# Nanobody substitutions against a ribonuclease P protein

The target is the protein component of ribonuclease P from Bacillota.

Target sequence: MKKAYRIKKADEFTEIIKNRQFYKSKGIILYVRKRKEDIPRVGITVKKKIGNAVVRNKVKRQVRMMVQEIYSFEEDFDSILLIREDYLENDYKNNKNNLERIVKQVRIKK

Starting nanobody, numbered sequentially along the chain: EVQLVESGGGLVKPGGSLRLSCAASGFTIGTYNLAWFRQAPGKEREFVSAIFSDGNTMYVDSVKGRFTISRDNAKNSLYLQMNSLRAEDTAVYYCAAFEDIYDSFSKKAYWGQGTLVTVSS

Structure prediction before any mutation:
């Protein structure tokens, strides 16, 4: 059944990272590419070094809420958010503000 | 058509309580992650609280211990119990729903129209 979706998703992460366009803040790296479909898509990956599965899932939930707060979902780019261990040095509000700042810096050439 | 309709807002004195409701139609909330956001006049919309499909909850620090998020799948509804209200809680409160999709990235949330909460002497 679902193997094609999993392989397809992994390939898509690789494609975005290979684009080499990225923006950094404390604890967060934003990789972007020109939007592939009608809506912008946002993927979240948390480095295993940040903690165990409980910690990583908590961080992923936080970042998902930040994305809902920050994105209009009219952006002309797809995103991969890579969350690094120094993310834990800030509270939610500071991490959200840092993410918002780098999202606003994104520019895609036509 | 998917709709989220908030209710229960109003004027309340500092220290008072309100219970917000959000009724969903056009979809079943059971597999959705649900959240409350708020927007004060002249400010950006901000996250307040979430309850995820797996039952985990999340609160912004300024409301922890005062606000309680809950869901009732049988009534297809989301709630926010707000106690010990402060003037800084004055805002339009929005409910939102978003699903986890197995093979996709995050998606745009569905939003309600909002309900006004005013905390004033």
């Amino acid at each position: 059944m679902k193997k094609a979706y999993r392989i397809k998703k992994a390939d898509e992460f690789t494609e975005i990272i290979k684009n080499r366009q990225f923006y950094k803040s404390k604890g967060i790296i934003l990789y972007v590419r020109k939007r592939k479909e009608d809506i912008p898509r946002v993927g979240i990956t948390v480095k295993k070094k940040i903690g165990n599965a409980v910690v990583r899932n908590k961080v992923k939930r936080q970042v998902r809420m930040m994305v809902q707060e920050i994105y209009s979902f009219e952006e002309d780019f797809d995103s991969i958010l890579l969350i690094r261990e120094d993310y834990l040095e800030n509270d939610y509000k500071n991490n959200k503000n840092n993410l918002e700042r780098i999202v606003k810096q994104v520019r895609i050439k036509k | 058509e998917v709709q989220l309709v908030e209710s229960g807002g109003g004027l309340v004195k500092p220290g008072g309580s309100l219970r917000l409701s959000c009724a969903a139609s056009g979809f079943t909330i059971g597999t959705y992650n649900l959240a409350w956001f708020r927007q004060a006049p002249g400010k950006e919309r901000e996250f307040v609280s979430a309850i995820f499909s797996d039952g985990n909850t999340m609160y912004v620090d300024s409301v922890k211990g005062r606000f309680t998020i809950s869901r009732d799948n049988a009534k297809n509804s989301l709630y926010l119990q707000m106690n010990s209200l402060r003037a800084e809680d004055t805002a339009v409160y929005y409910c939102a729903a978003f699903e986890d999709i197995y093979d996709s990235f995050s998606k745009k949330a569905y939003w309600g129209q909002g309900t006004l909460v005013t905390v004033s002497s």

All structures and outcomes here are computed predictions, plausible but untested by experiment.

## Phe52Met

Binder Phe52, in CDR2, rests against target Arg61 and Met65. When it becomes methionine, contact with the target should weaken sharply. The model finds no reliable pose, which suggests that a flexible chain cannot replace the flat ring on this helical surface. The starting design remains the current lead.

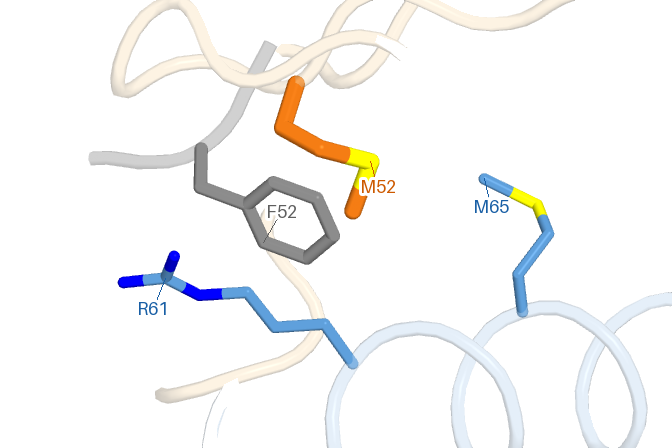
Phe52Met, with the old side chain in gray, the new one in orange, and target Arg61 and Met65 in blue. Only one of the repeated predictions is pictured each time, with dashes for its possible hydrogen bonds; some don't hold up in repeat predictions, and the text doesn't count them.

## Tyr102Asp

Binder Tyr102, in CDR3, only grazes target Arg6 and Lys9. With aspartate in its place, binding rises greatly, per the model, and this variant becomes the current lead.

Asp102 forms a salt bridge with target Lys9 and a backbone hydrogen bond to target Arg64. Elsewhere, new contacts form with target Phe13, Met65 and Gln68, while binder Asn56 leaves target Arg61 and binder Met58 leaves target Tyr92. An acid suits this basic patch, but the gain may owe more to removing a bulky ring.

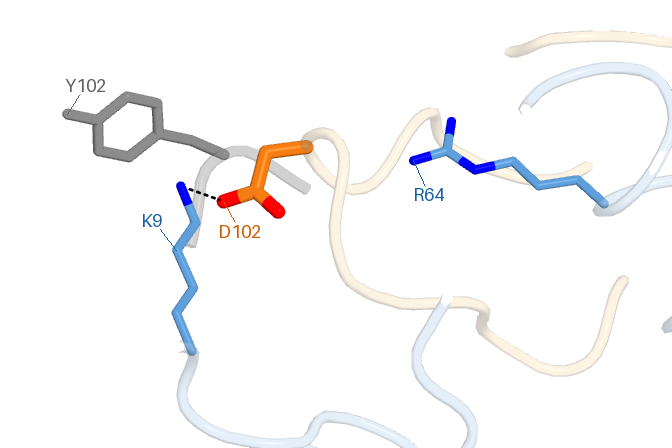
Tyr102Asp near target Lys9 and Arg64, with the old binder laid onto the new pose.

## Leu34Met

Binder Leu34, in CDR1, has no stable contact with the target. The model says methionine here strengthens the interface, and the current lead takes on the substitution. Met34 makes no stable contact either, so the contacts do not explain the gain.

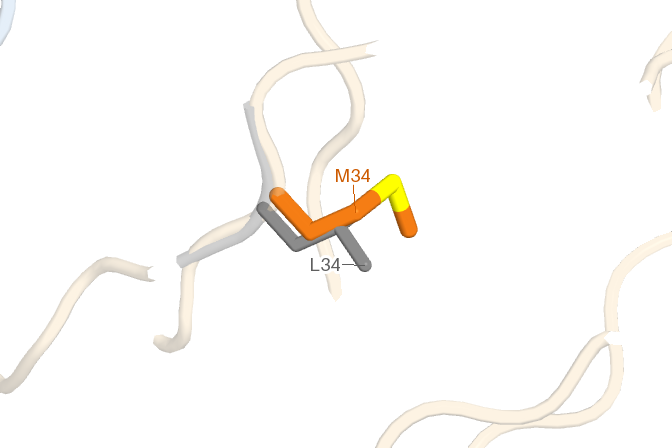
Leu34Met, with no target residue near enough to draw.

## Asp54Gly

The change is to glycine at binder Asp54, a CDR2 residue salt-bridged to target Arg61. The predicted hold on the target is much looser, and the current lead keeps aspartate. No dependable pose emerges. Glycine removes the charge pair and may also make the loop too flexible.

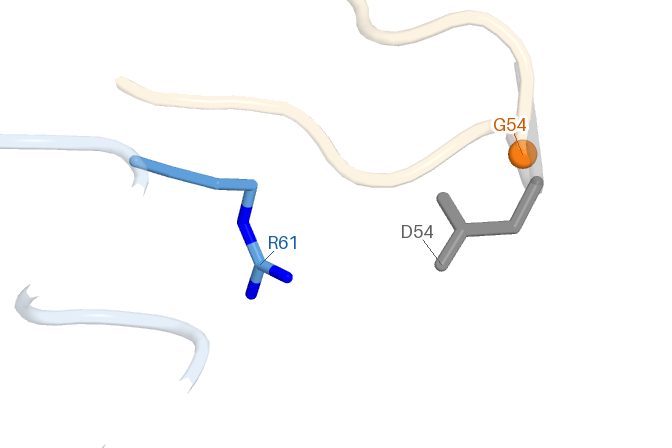
Asp54Gly beside target Arg61.

## Met58Tyr

Binder Met58, in CDR2, lies against target Gln62 and Met65. If you put tyrosine here, predicted binding goes down steeply, so methionine stays. The model cannot place the variant with confidence, perhaps because a rigid ring is too large for the space methionine fills.

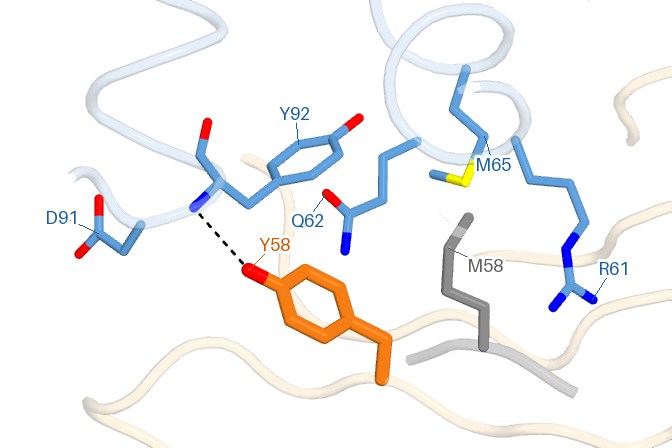
Met58Tyr among target Arg61, Gln62, Met65, Asp91 and Tyr92.

## Asp103Leu

Binder Asp103, in CDR3, touches target Lys9 and makes a backbone hydrogen bond to target Arg64. When leucine replaces it, contact should weaken greatly, and the variant is set aside.

Leu103 still touches target Lys9 but lacks the hydrogen bond. Binder Arg45 also loses its bond to the backbone of target Gln68, while binder Asp100 gains a salt bridge with target Arg64. A hydrophobic side chain probably suits these positively charged surroundings poorly.

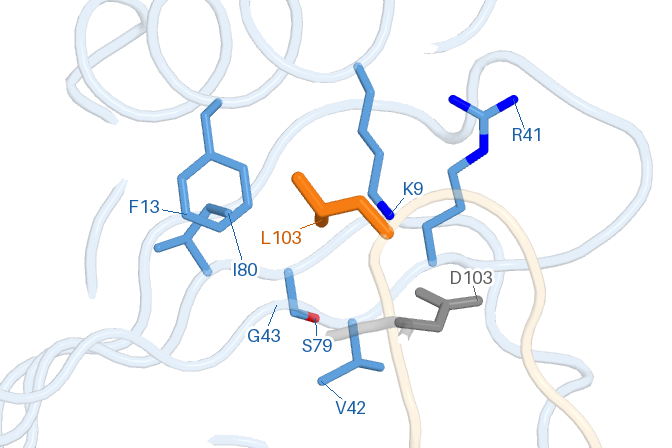
Asp103Leu near target Lys9, Phe13, Arg41 and their neighbours, with the old binder laid onto the new pose.

## Phe52Asp

This variant tries aspartate at binder Phe52, whose ring covers target Arg61 and Met65. Binding drops heavily, per the model, and phenylalanine stays. No credible pose results. An acid could in principle pair with the arginine, but that apparently cannot make up for the lost aromatic surface.

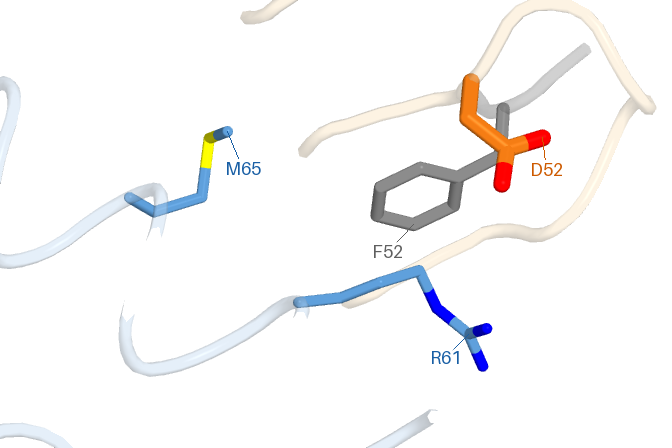
Phe52Asp facing target Arg61 and Met65.

## Ser106Asp

Binder Ser106, in CDR3, hydrogen-bonds backbone to backbone with Val42 on a target strand. The model says aspartate leaves the interface about as strong, and the current lead keeps serine.

Asp106 preserves that bond and adds packing and a salt bridge with target Arg64, but binder Ser104 loses its backbone pairing with target Ile44. The gain and loss may cancel.

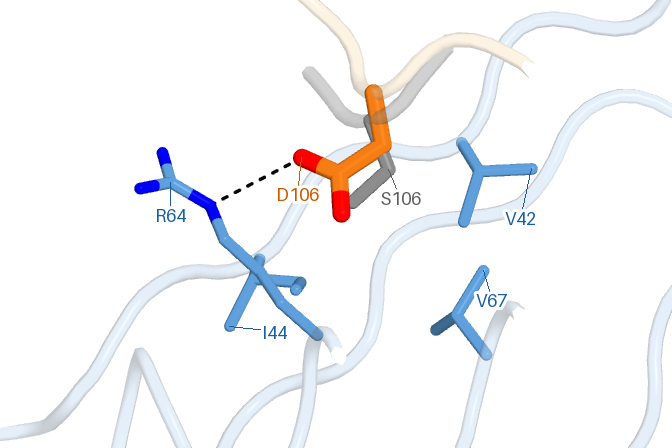
Ser106Asp with target Val42, Ile44, Arg64 and Val67.

## Ala109Ser

The change is to serine at binder Ala109, a CDR3 residue with a backbone hydrogen bond to target Gln68. The expected hold is looser, so alanine stays.

Ser109 only brushes target Gln68. Binder Lys107 loses its own bond to that glutamine, and binder Lys108 comes away from target Phe73. Even an added hydroxyl seems enough to unsettle this stretch of loop.

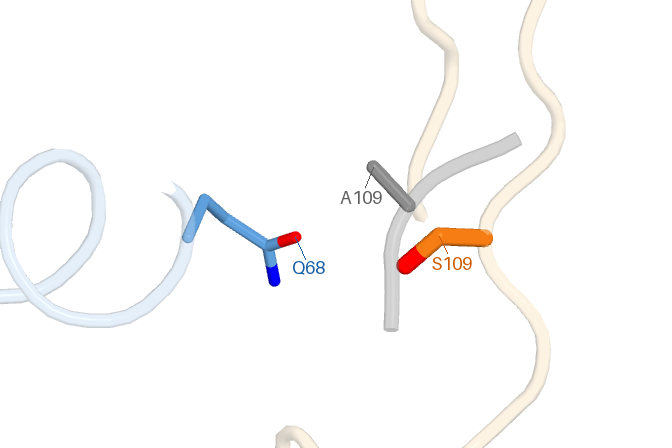
Ala109Ser next to target Gln68.

## Phe105Leu

Binder Phe105, in CDR3, nestles among target Lys9, Glu12, Phe13, Arg41, Val42, Gly43 and Ile80. If you make it leucine, computed binding stays roughly put, and the current lead is unchanged.

Leu105 merely skims target Arg41, Val42 and Arg64, while binder Ser106 gains packing against target Val42. The contacts do not explain why losing so much packing costs so little.

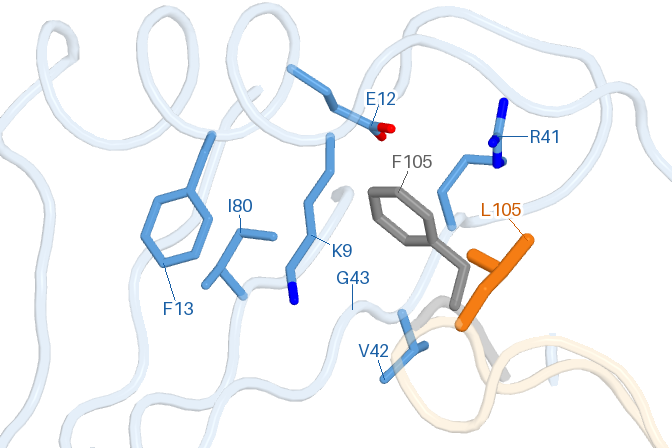
Phe105Leu amid target Lys9, Glu12, Phe13, Arg41, Val42, Gly43 and Ile80.

## Lys107Leu

Binder Lys107, in CDR3, makes a backbone hydrogen bond to target Gln68. When leucine is substituted, contact should persist at about the same strength, and lysine is retained.

Leu107 keeps the bond, which probably depends little on the side chain. Binder Phe105 loses contact with target Val42, and binder Asp61 no longer sits near the like charge of target Asp91.

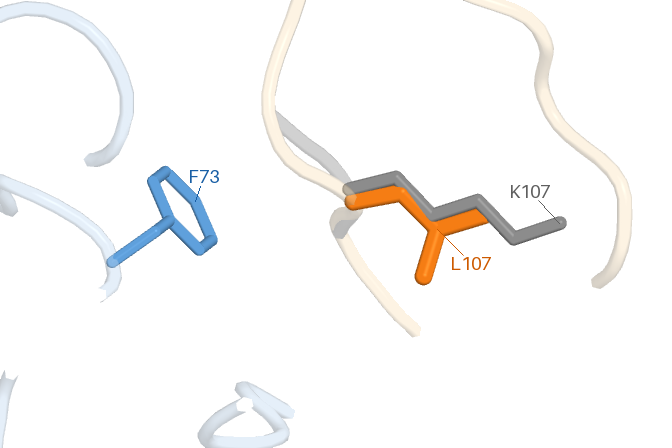
Lys107Leu beside target Phe73.

## Ala109His

This variant tries histidine at binder Ala109, whose backbone bonds to target Gln68. Modelled binding drops sharply, and the substitution is not kept.

His109 has no lasting target contact, and the pose shifts. Binder Ile101 now meets target Arg64, but binder Ser104, Ser106 and Lys107 lose their backbone bonds to target Ile44, Val42 and Gln68, respectively. Taken with serine, this suggests there is little room beyond alanine's methyl group.

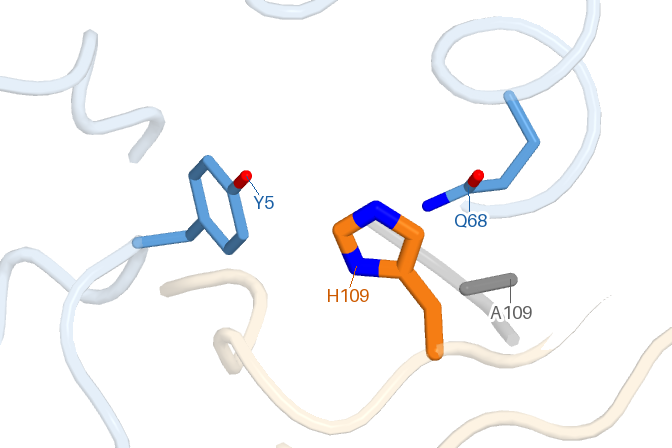
Ala109His with target Tyr5 and Gln68.

## Phe98Ile

Binder Phe98, in CDR3, sits against target Met65 and Gln68. The model says isoleucine strengthens the interface, and this variant becomes the current lead.

Ile98 touches the same residues, while binder Ser104 loses its backbone bond to target Ile44. A compact, branched side chain may fit the helix more comfortably, though the contacts alone do not account for the gain.

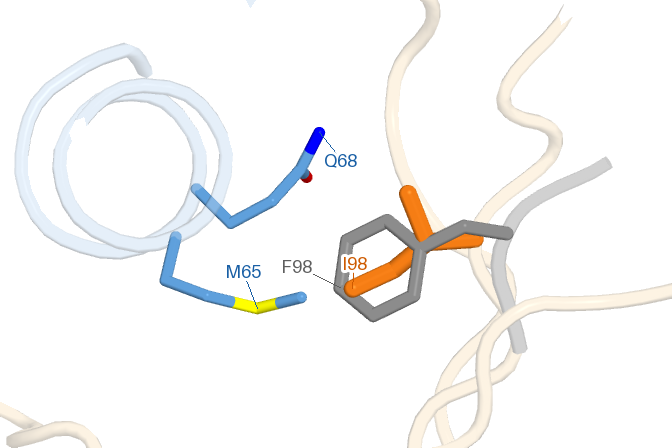
Phe98Ile against target Met65 and Gln68.

## Asp102Gly

The change is to glycine at binder Asp102, which in the current lead forms a salt bridge with target Lys60. The predicted hold is neither noticeably tighter nor looser, and aspartate stays. Gly102 makes a backbone hydrogen bond to target Arg64 instead, so the charge pair appears dispensable.

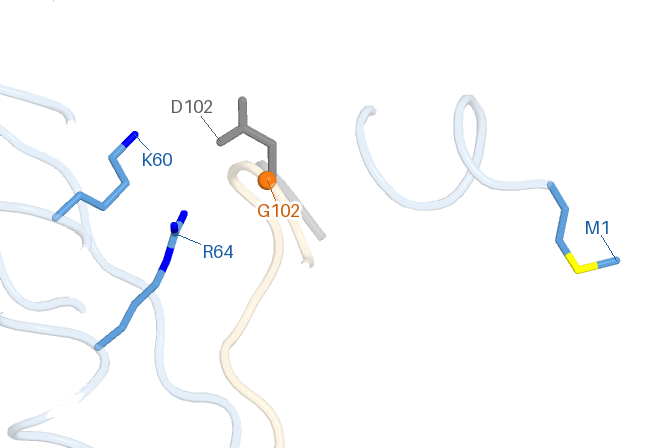
Asp102Gly with target Met1, Lys60 and Arg64.

## Ala50Met

Binder Ala50, in CDR2, touches target Met65. If you lengthen it to methionine, predicted binding goes far down, so alanine remains. The model settles on no trustworthy pose. The longer chain probably crowds target Met65, which several binder side chains already surround.

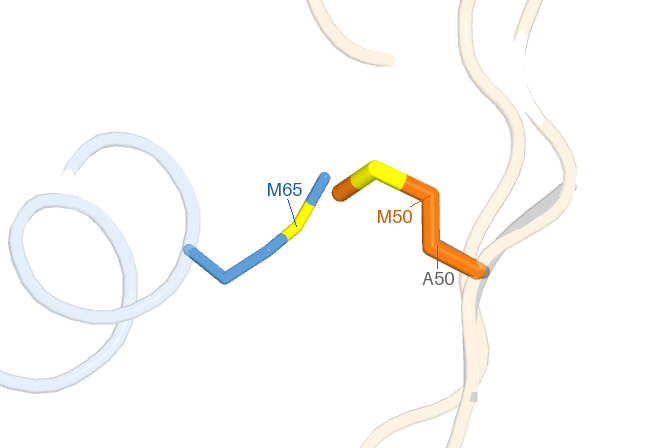
Ala50Met at target Met65, with the variant laid onto the earlier design's pose.

## Asp102Gln

Binder Asp102 pairs with target Lys60. When neutral glutamine replaces it, contact with the target should remain about as strong, and the current lead stands. Gln102 only grazes target Lys9, again suggesting that the salt bridge contributes little.

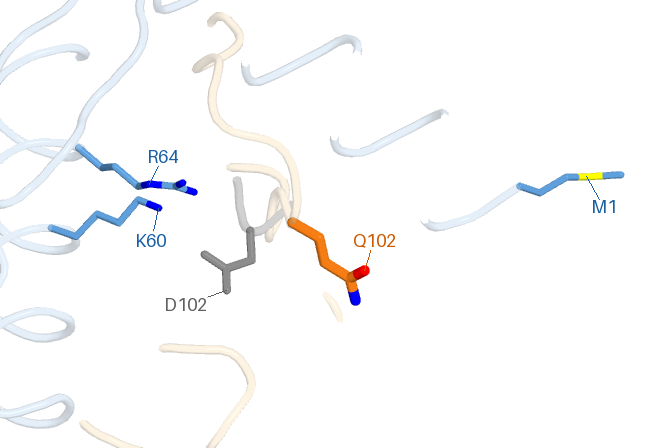
Asp102Gln with target Met1, Lys60 and Arg64.

## Ile101Leu

This variant tries leucine at binder Ile101, a CDR3 residue in faint contact with target Arg64. Binding holds about steady, per the model, and isoleucine stays. Leu101 has no consistent target contact, so this swap of similar side chains is probably too peripheral to matter.

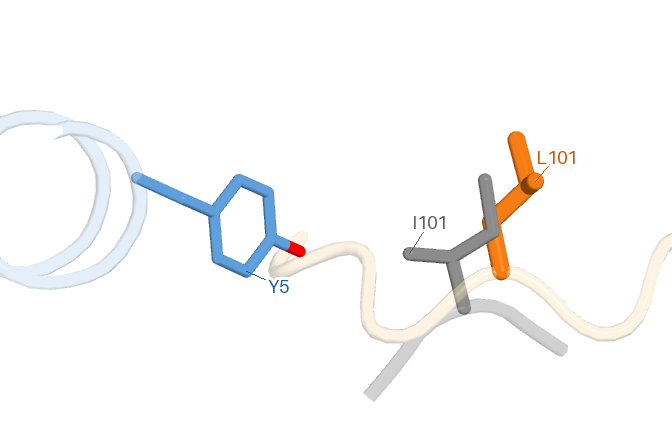
Ile101Leu near target Tyr5.

## Asp102Trp

Tryptophan replaces binder Asp102, the salt-bridge partner of target Lys60. The model says this weakens the interface, and the current lead keeps aspartate.

Trp102 leans on target Lys2 and Tyr5, and binder Asn56 regains target Arg61. However, binder Asp103 loses its salt bridge with target Lys60, and binder Val60 leaves target Tyr92. Tyrosine and tryptophan both trail aspartate while glycine and glutamine match it, so aromatic bulk is the likely liability.

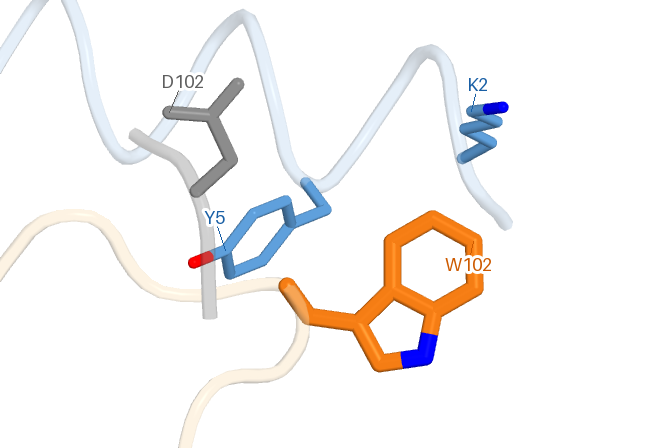
Asp102Trp near target Lys2 and Tyr5, with the old binder laid onto the new pose.

## Ala50Glu

The change is to glutamate at binder Ala50, which abuts target Met65. The computed hold is far looser, and the variant is dropped. Glu50 forms a salt bridge with target Arg61, but in a different pose. Like methionine, it is probably too long for the original fit, and it also brings charge to a hydrophobic spot.

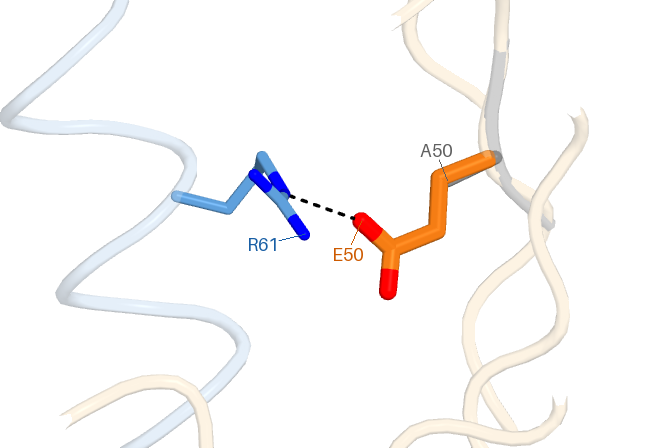
Ala50Glu with target Arg61, the old binder laid onto the new pose.

## The final design

The best design overall is Leu34Met + Phe98Ile + Tyr102Asp. It is predicted to bind far better than the start, and its interface is modelled with confidence.

Final sequence: EVQLVESGGGLVKPGGSLRLSCAASGFTIGTYNMAWFRQAPGKEREFVSAIFSDGNTMYVDSVKGRFTISRDNAKNSLYLQMNSLRAEDTAVYYCAAIEDIDDSFSKKAYWGQGTLVTVSS

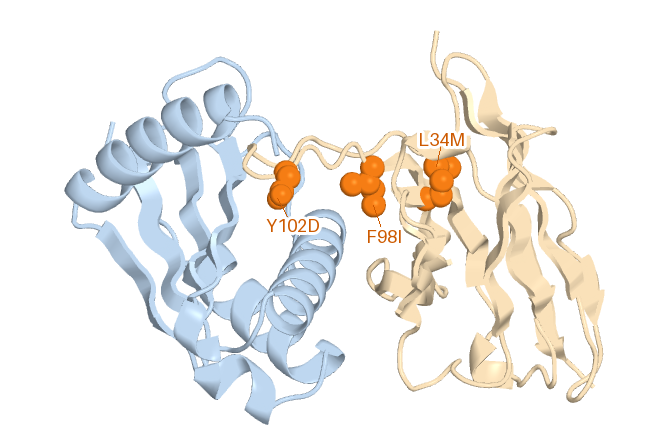
The whole final complex, with the target in pale blue, the binder in pale orange and the Leu34Met + Phe98Ile + Tyr102Asp side chains as orange spheres.

## What this target wants from a binder

The predictions favor a closely fitted cover over the target helix bearing Arg61, Met65 and Gln68. On the binder, that means an aromatic ring at 52, small alanine at 50, flexible methionine at 58, and isoleucine in preference to phenylalanine at 98. Binder Asp54 supplies an acid for target Arg61, and framework Phe37 and Phe47, not varied here, extend the packing. Binder Met34 is favored without a steady target contact.

In CDR3, the predictions favor backbone hydrogen bonds to target Val42 and Gln68, with alanine at binder position 109 and aspartate at 103. Position 102 accepts aspartate, glycine or glutamine, and positions 101, 105, 106 and 107 each tolerate the one alternative tried.

The binder changes to avoid are large rings at 58 or 102, added bulk at 50 or 109, and loss of the ring at 52 or the aspartates at 54 and 103. A new salt bridge alone does not ensure better predicted binding, particularly when backbone bonds or the pose are disturbed.